Biochemist: The target is a zinc/iron-chelating domain-containing protein from Desulfosarcinaceae.

Target sequence: MTAPLSAIPWNTPALWCEANASLADALRTHWSALAGNHRQARQARRLLESIFPRMDILCEQACPACTDVCCQRAWVWADFRDLLFFHLAGIPPPERQLLSQPGDHCRYAGPDGCRLERLQRPFVCTWYLCPAQMRHLRQTPAEMKKVSESLQLIKRLRREMEASFIEAVA

Starting minibinder: MKKKRKRRRRRTRRRRKILFYALESLIARIEQVVEFFDRNGDDDEDAKEEIDQDMEDFIKFMAFLIAKFFAIQ

The two are predicted to dock like this:
């Protein structure tokens, strides 16, 4: 256990269920104030969907020979912005938080890859490109530009959705 | 009159819970990023050019949010 880190948020089934139910309730209670948030979530969803085919190609190029699986090394778990996005975009959240403790293996890492649909994955699972994937992407500068710009815009939308949501519910 | 006060208290609790979830998640993410840089040193390798910039922007934004939450008090 990594002593200086806080516990991973909502790392038990009960805490995960409570956090998601609380968000769902807040969205229902404040739905009229959240039209802008829903528009931003739809935009973020479209941007994600636009880059998933490229992410699939990068994975096909890098992952079959990989001995250092990113899910085992990355600190991949769903944060508040991920939960907010799932609910605003109408995406069913994963059944559980991805990690129970820092350093655990992701419970959704399967023998044939990630068991989650790409829209159900935390944003870090999309924006993190391992060194092998980056090397492949750099070989296609136009695609690298498109992916980078999309990721930066999604990151901005995530910040804006959180800020405006907090303001609406505060 | 008592029913109106009870609803206001429940709304305040719900609001605090949501804000706590956001703050909890923010703090944990920032601590994780700091821990990552400390353990790997500052010499992270092949993905550094693009991912480091996104991570630095993420760290700056998260630090800004923490400062706003605590400085308002």

Structural biologist: Every structure and outcome here comes from comparing computer predictions, and none is measured.

Biochemist: The first round is E24N+M55L+L65M. In the binder, E24 on the first helix rests against target P9. On the second helix, M55 lies against target W127, and L65 grazes target R81 and E162. What happens?

Structural biologist: Predicted binding is essentially unchanged, so the starting design remains the running best. N24 only brushes P9, and L55 and M65 have no lasting partners. The binder shifts, bringing its Q53 and D57 against target R159 and pairing D57 with target R81, which may offset the losses.

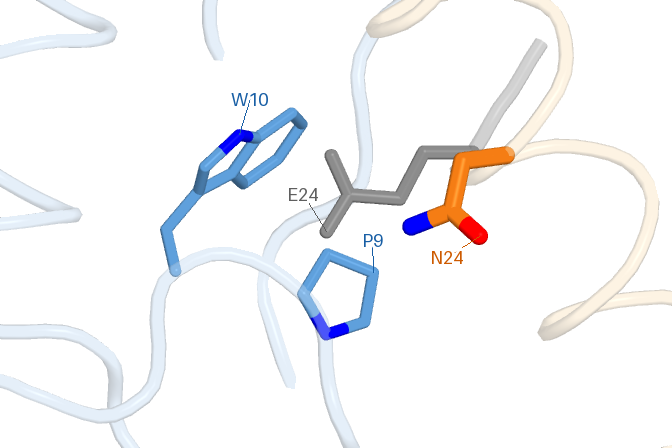
E24N near target P9 and W10, with the old side chain gray, the new one orange and target residues blue. Only one of the repeated predictions is pictured each time, with dashes for its possible hydrogen bonds; some don't hold up in repeat predictions, and the text doesn't count them.

Biochemist: Next is I18K+R39N+I51L. Binder I18 nestles among target S22, L23, A26, F165 and V169, R39 skims target T2, and I51 touches target W127.

Structural biologist: Predicted affinity decreases sharply, and the binder has no reliable placement. I suspect I18K, since a charged lysine is costly to bury in a largely hydrophobic pocket, but the three substitutions are not separated.

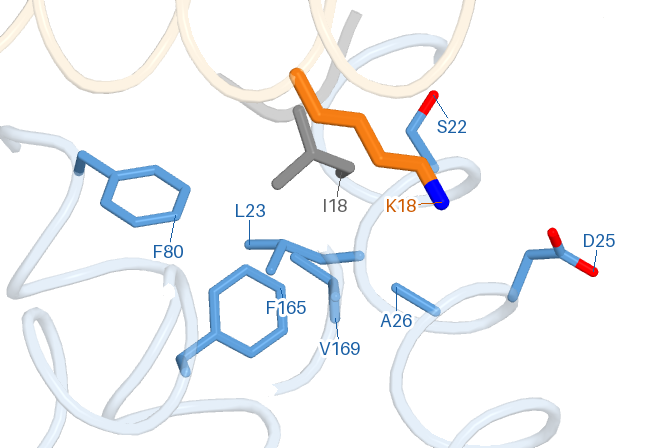
I18K with target S22, L23, D25, A26, F80, F165 and V169.

Biochemist: What about E31K+E35A+R39M, along the first helix? E31 hydrogen-bonds to target S6, including its backbone, E35 leans on target L5, and R39 has that faint contact with T2.

Structural biologist: There is no real change in predicted binding. K31 hardly reaches S6, while A35 and M39 hold no contacts. The binder moves, gaining a salt bridge from its D57 to target R81 and contact between its F61 and target I166. The bonds to S6 seem dispensable, or else compensated.

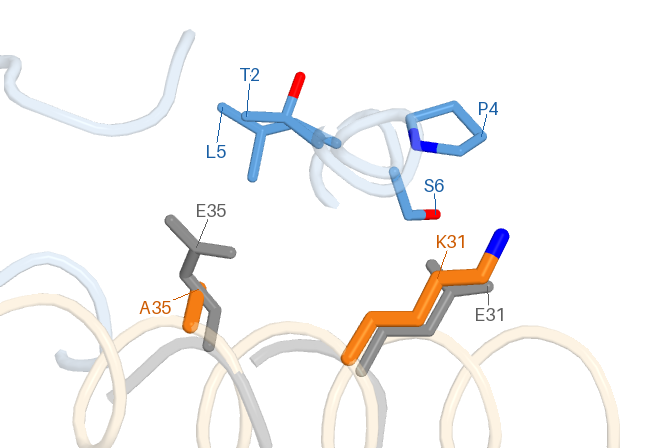
E31K+E35A beside target T2, P4, L5 and S6.

Biochemist: On the second helix, A47K+D54E? A47 just brushes target P131, and D54 forms a salt bridge with target K155.

Structural biologist: Predicted affinity stays about level. K47 grazes target Y128, and E54 loses the bridge despite keeping the charge. Exposed ion pairs compete with water, which may be why this one is little missed.

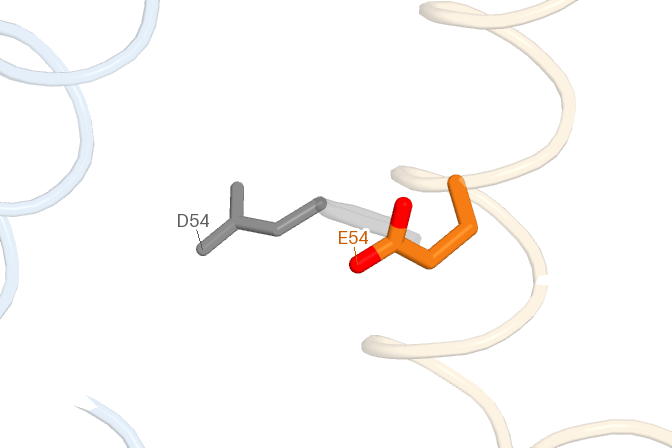
D54E, with the old binder overlaid on the new pose and no target residue near enough to draw.

Biochemist: Then E49D+I51T. E49 has no regular partner, and I51 sits against target W127.

Structural biologist: Again predicted binding is unchanged. D49 comes just within reach of target K155, and the smaller, polar T51 lets go of W127. That hydrophobic contact apparently contributes little.

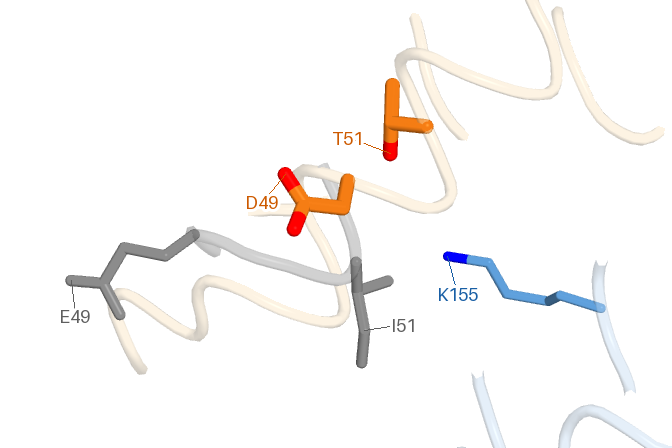
I51T+E49D near target K155, with the old binder overlaid on the new pose.

Biochemist: How does A22P+F36N+R39H+E49N fare? Binder A22 lies against target F80, and F36 against target W75. R39 skims T2, and E49 is free.

Structural biologist: Predicted binding is greatly reduced, with no dependable complex. Proline lacks the amide hydrogen a helix needs, so it could distort the stretch facing F80. F36N also removes an aromatic partner for W75. Either or both could be responsible.

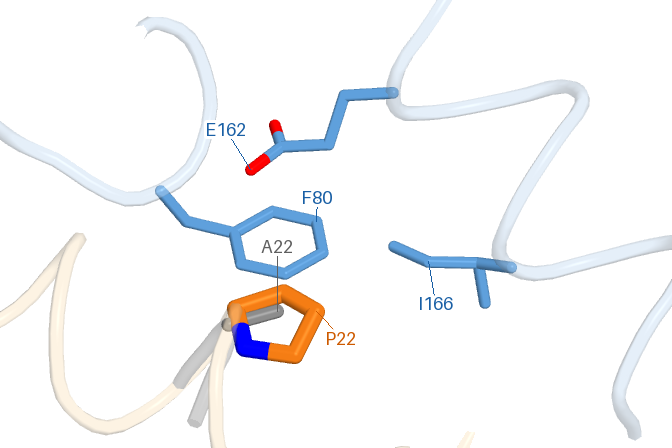
A22P with target F80, E162 and I166.

Biochemist: Now R15K+Y21L. R15 contacts target V169 and A170 and hydrogen-bonds to the A170 backbone. Y21 fits against target W10, A19, S22 and F80.

Structural biologist: Predicted affinity increases, and this becomes the running best. K15 keeps only its packing against A170, while L21 retains W10, A19 and F80. Elsewhere, binder L19 gains target A170, F61 gains E162, and F64 gains A163. Perhaps the smaller leucine lets both helices seat better, though R15K could share the credit.

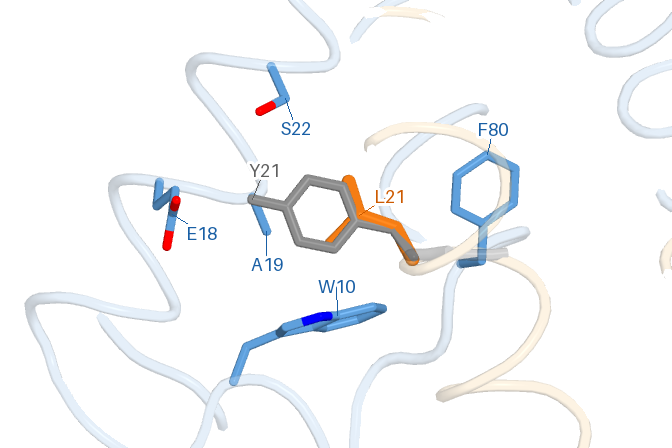
Y21L among target W10, E18, A19, S22 and F80.

Biochemist: On that background comes K17R+L21I+E24D. K17 forms a salt bridge with target E18, L21 has the contacts you just named, and E24 touches target P9 and now hydrogen-bonds to W10.

Structural biologist: Conservative as they look, they bring a large decrease in predicted affinity. R17 keeps the bridge and I21 the same neighbors, but D24 loses both P9 and W10. The salt bridge from binder D54 to target K155 also goes, although D57 picks up one with R81. Aspartate may be too short, yet the equally short asparagine was tolerated in the first round. Its charge, or isoleucine's branching near the backbone, could therefore matter too.

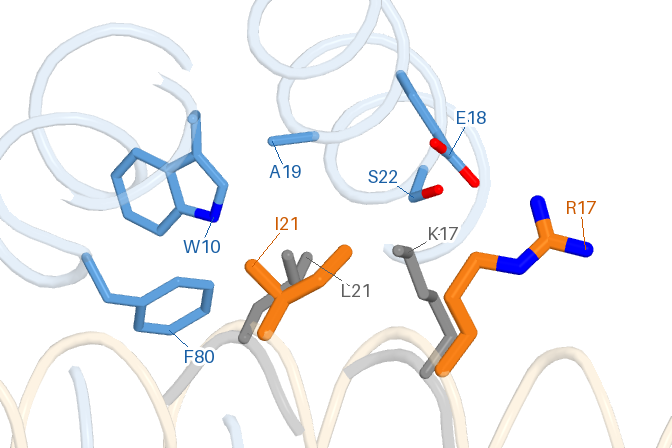
L21I+K17R with target W10, E18, A19, S22 and F80.

Biochemist: Consider E24Q+R29Q+R39M+F58L. E24 engages target P9 and W10. R29 lies against target W77, hydrogen-bonds to the W75 and W77 backbone, and forms a salt bridge with D79. R39 is now near target R73, and F58 has no stable contact.

Structural biologist: Predicted binding is improved, and all four carry forward in the running best. Q24 has glutamate's length and preserves both contacts. Q29 keeps only the packing on W77, so the arginine's polar network is evidently optional. M39 and L58 make no persistent contacts, while binder F61 gains target R159. Removing the repulsion between R39 and R73 may help, although an earlier combination containing R39M gave no gain.

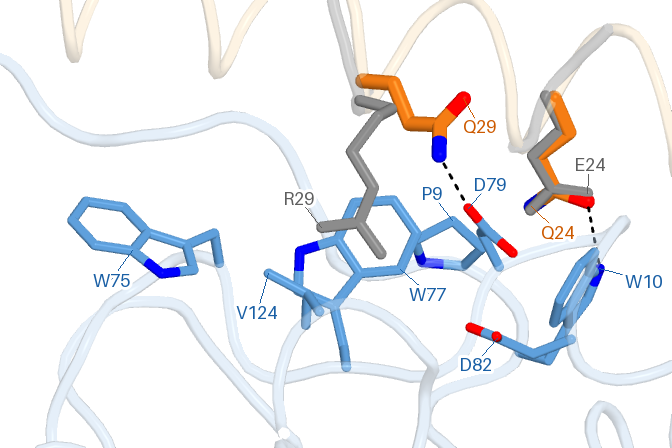
R29Q+E24Q with target P9, W10, W75, W77, D79, D82 and V124.

Biochemist: What of E31F+D54R+D57T+K68E? E31 hydrogen-bonds to target S6. D54, D57 and K68 form salt bridges with target K155, R159 and E167 respectively, and K68 also rests on I166.

Structural biologist: Predicted affinity falls steeply, and no trustworthy pose emerges. The reversals would put R54 near a lysine and E68 near a glutamate, while T57 gives up its charge. Losing the D54 bridge was tolerated before, so repulsion or the accumulated losses seem likelier causes.

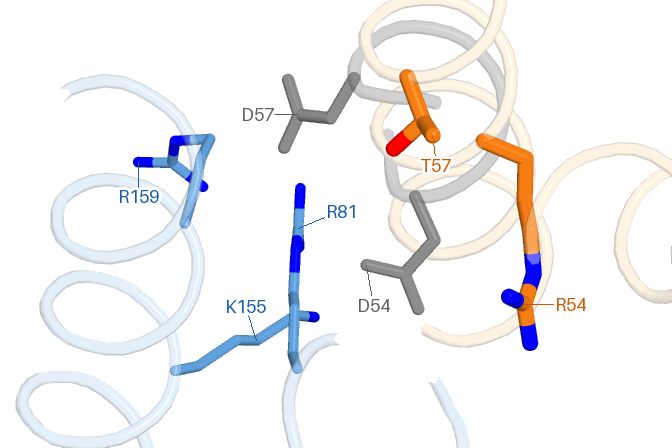
D54R+D57T near target R81, K155 and R159, with the variant overlaid on the earlier pose.

Biochemist: And F64I+K68I? F64 spreads over target A163, I166 and E167, next to where K68 meets I166 and E167.

Structural biologist: The pair strongly reduces predicted binding. I64 loses its hold, and I68 only grazes I166 and A170. Binder L19 also parts from A170, and F61 from R159. Isoleucine probably lacks the reach of either original side chain, so hydrophobicity alone seems insufficient here.

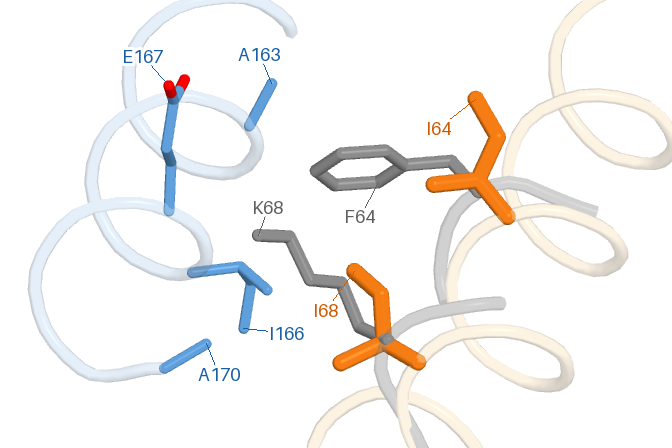
F64I+K68I facing target A163, I166, E167 and A170.

Biochemist: Next, Q32R+K68H. Q32 sits against target W77, and K68 has its I166 contact and E167 bridge.

Structural biologist: Predicted binding holds roughly steady, so the running best stands. R32 hydrogen-bonds to the W75 and W77 backbone, packs with both residues and V124, and pairs with D79, much as R29 once did. H68 still touches I166 and E167, without the bridge. The gains and the loss may cancel, or neither may count for much.

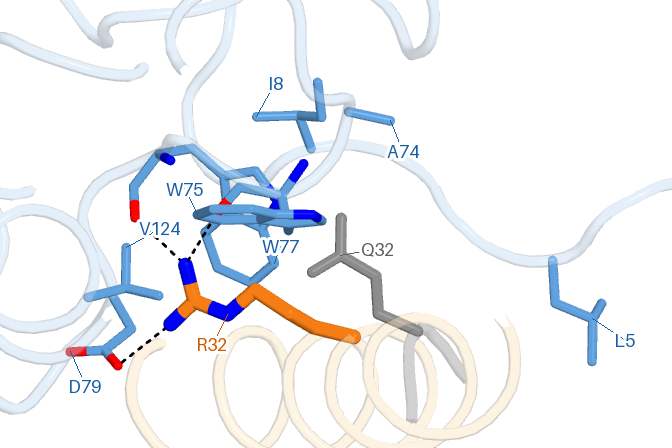
Q32R with target L5, I8, A74, W75, W77, D79 and V124.

Biochemist: Take Q24L+S25V+A28N. Q24 meets target P9 and W10. S25 tucks against W10 and F80, hydrogen-bonding to the F80 backbone, and A28 lies against P9 and W77.

Structural biologist: There is a severe drop in predicted affinity, and the binder's position becomes uncertain. Leucine and valine cannot supply those side-chain hydrogen bonds, and valine and asparagine add bulk where small residues approach the target closely. Crowding and lost bonds are both plausible.

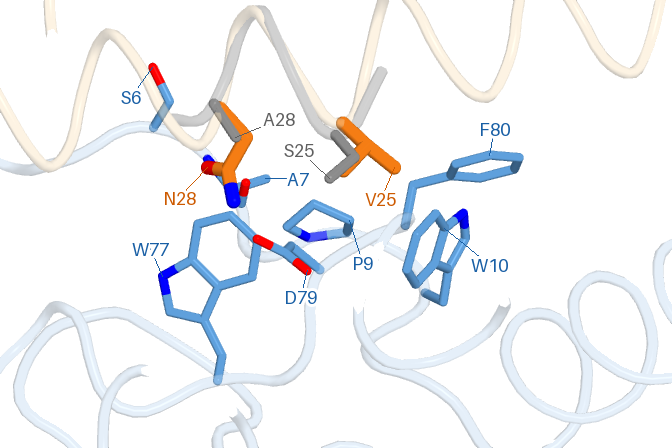
S25V+A28N near target S6, A7, P9, W10, W77, D79 and F80, with the variant overlaid on the earlier pose.

Biochemist: What does F64Y+K68N do? F64 again starts on target A163, I166 and E167, and K68 on I166 and E167.

Structural biologist: Predicted binding is much reduced. Y64 retains only I166, N68 makes no lasting contact, and the L19 and F61 contacts with target A170 and R159 vanish again. Tyrosine's hydroxyl may fit poorly, and asparagine may be too short. Both this pair and the isoleucine pair give up packing at 64 and 68, whereas the tolerated histidine variant keeps its packing at 68 and leaves F64 in place.

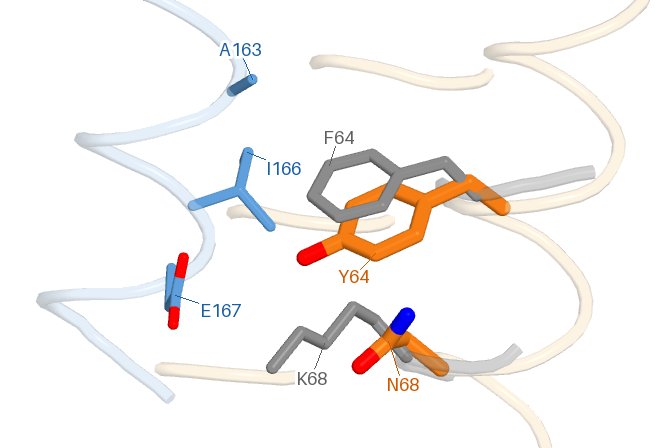
F64Y+K68N facing target A163, I166 and E167.

Biochemist: Then I18F+A28W+E35I+F64I. I18 contacts target S22, L23 and A26, and A28 contacts P9 and W77. E35 now has no partner, and F64 covers A163, I166 and E167.

Structural biologist: Predicted affinity decreases heavily, without a credible docked arrangement. The large rings at 18 and 28 may overfill their sites, and F64I has already appeared in a poorly performing variant. No single cause can be picked out.

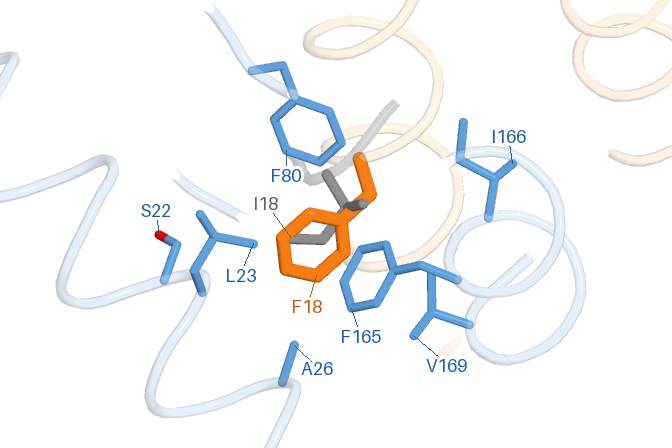
I18F with target S22, L23, A26, F80, F165, I166 and V169.

Biochemist: How about E35A+A47Q+I51F? None of the three old residues has a consistent target contact in the running best.

Structural biologist: Predicted binding is improved, making this the running best. A35 settles against target W75, binder E31 gains a hydrogen bond to the target S6 backbone, and Q32 reaches target V124. Q47 and F51 have no regular partners. Alanine may allow a closer approach to W75, but E35A brought no gain in its earlier combination, so the contacts explain this only partly.

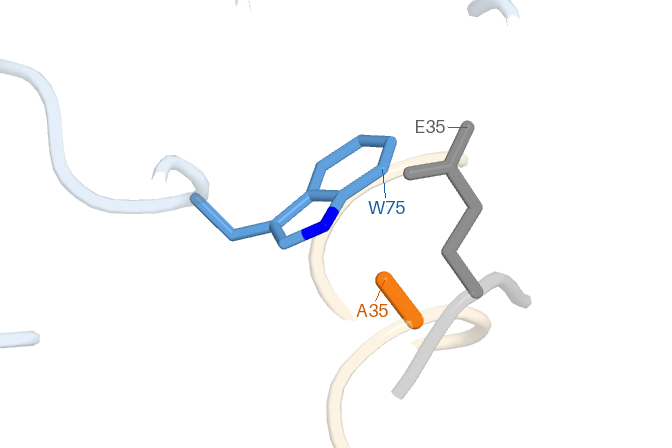
E35A beside target W75, with the old binder overlaid on the new pose.

Biochemist: Which design is best overall?

Structural biologist: That one, carrying R15K+Y21L+E24Q+R29Q+E35A+R39M+A47Q+I51F+F58L. Its predicted binding is far better than the starting design's, and its interface is modelled with confidence.

Final sequence: MKKKRKRRRRRTRRKRKILFLALQSLIAQIEQVVAFFDMNGDDDEDQKEEFDQDMEDLIKFMAFLIAKFFAIQ

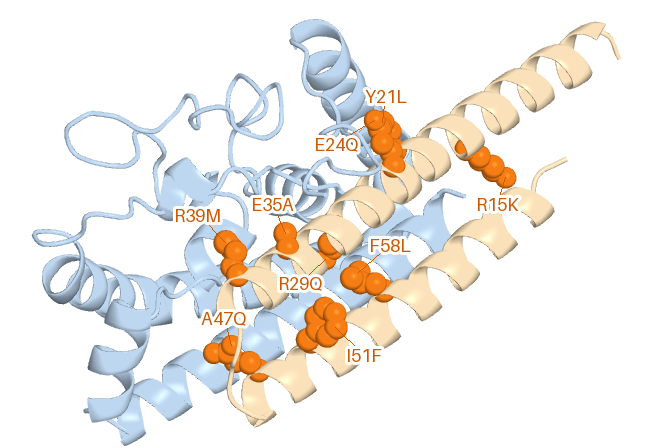
The final complex, with the target pale blue, the binder pale orange and side chains that differ from the start as orange spheres.

Biochemist: So what does this target want from a binder?

Structural biologist: The substitutions came in groups, so each position's role is inferred. On the binder's first helix, the predictions favor medium aliphatic side chains at 18 and 21, with isoleucine by target S22 and A26 and leucine by W10, A19 and F80. They favor small residues at 22, 25 and 28, against F80, W10 and W77, with serine at 25 bonding to the backbone. Glutamine at 24 reaches W10, and A35 and F36 meet W75.

On the second helix, they favor phenylalanines at 61 and 64, over the target stretch from R159 to E167, and a residue at 68 that reaches I166 and E167, such as lysine or histidine. Aspartates at 54 and 57 complement target K155 and R159, though individual salt bridges often appear expendable.

The predictions argue against charge or extra bulk at 18, proline at 22, larger residues at 25 and 28, replacing F64 and K68 together, and placing like charges opposite each other. Even conservative swaps around 21 and 24 call for care.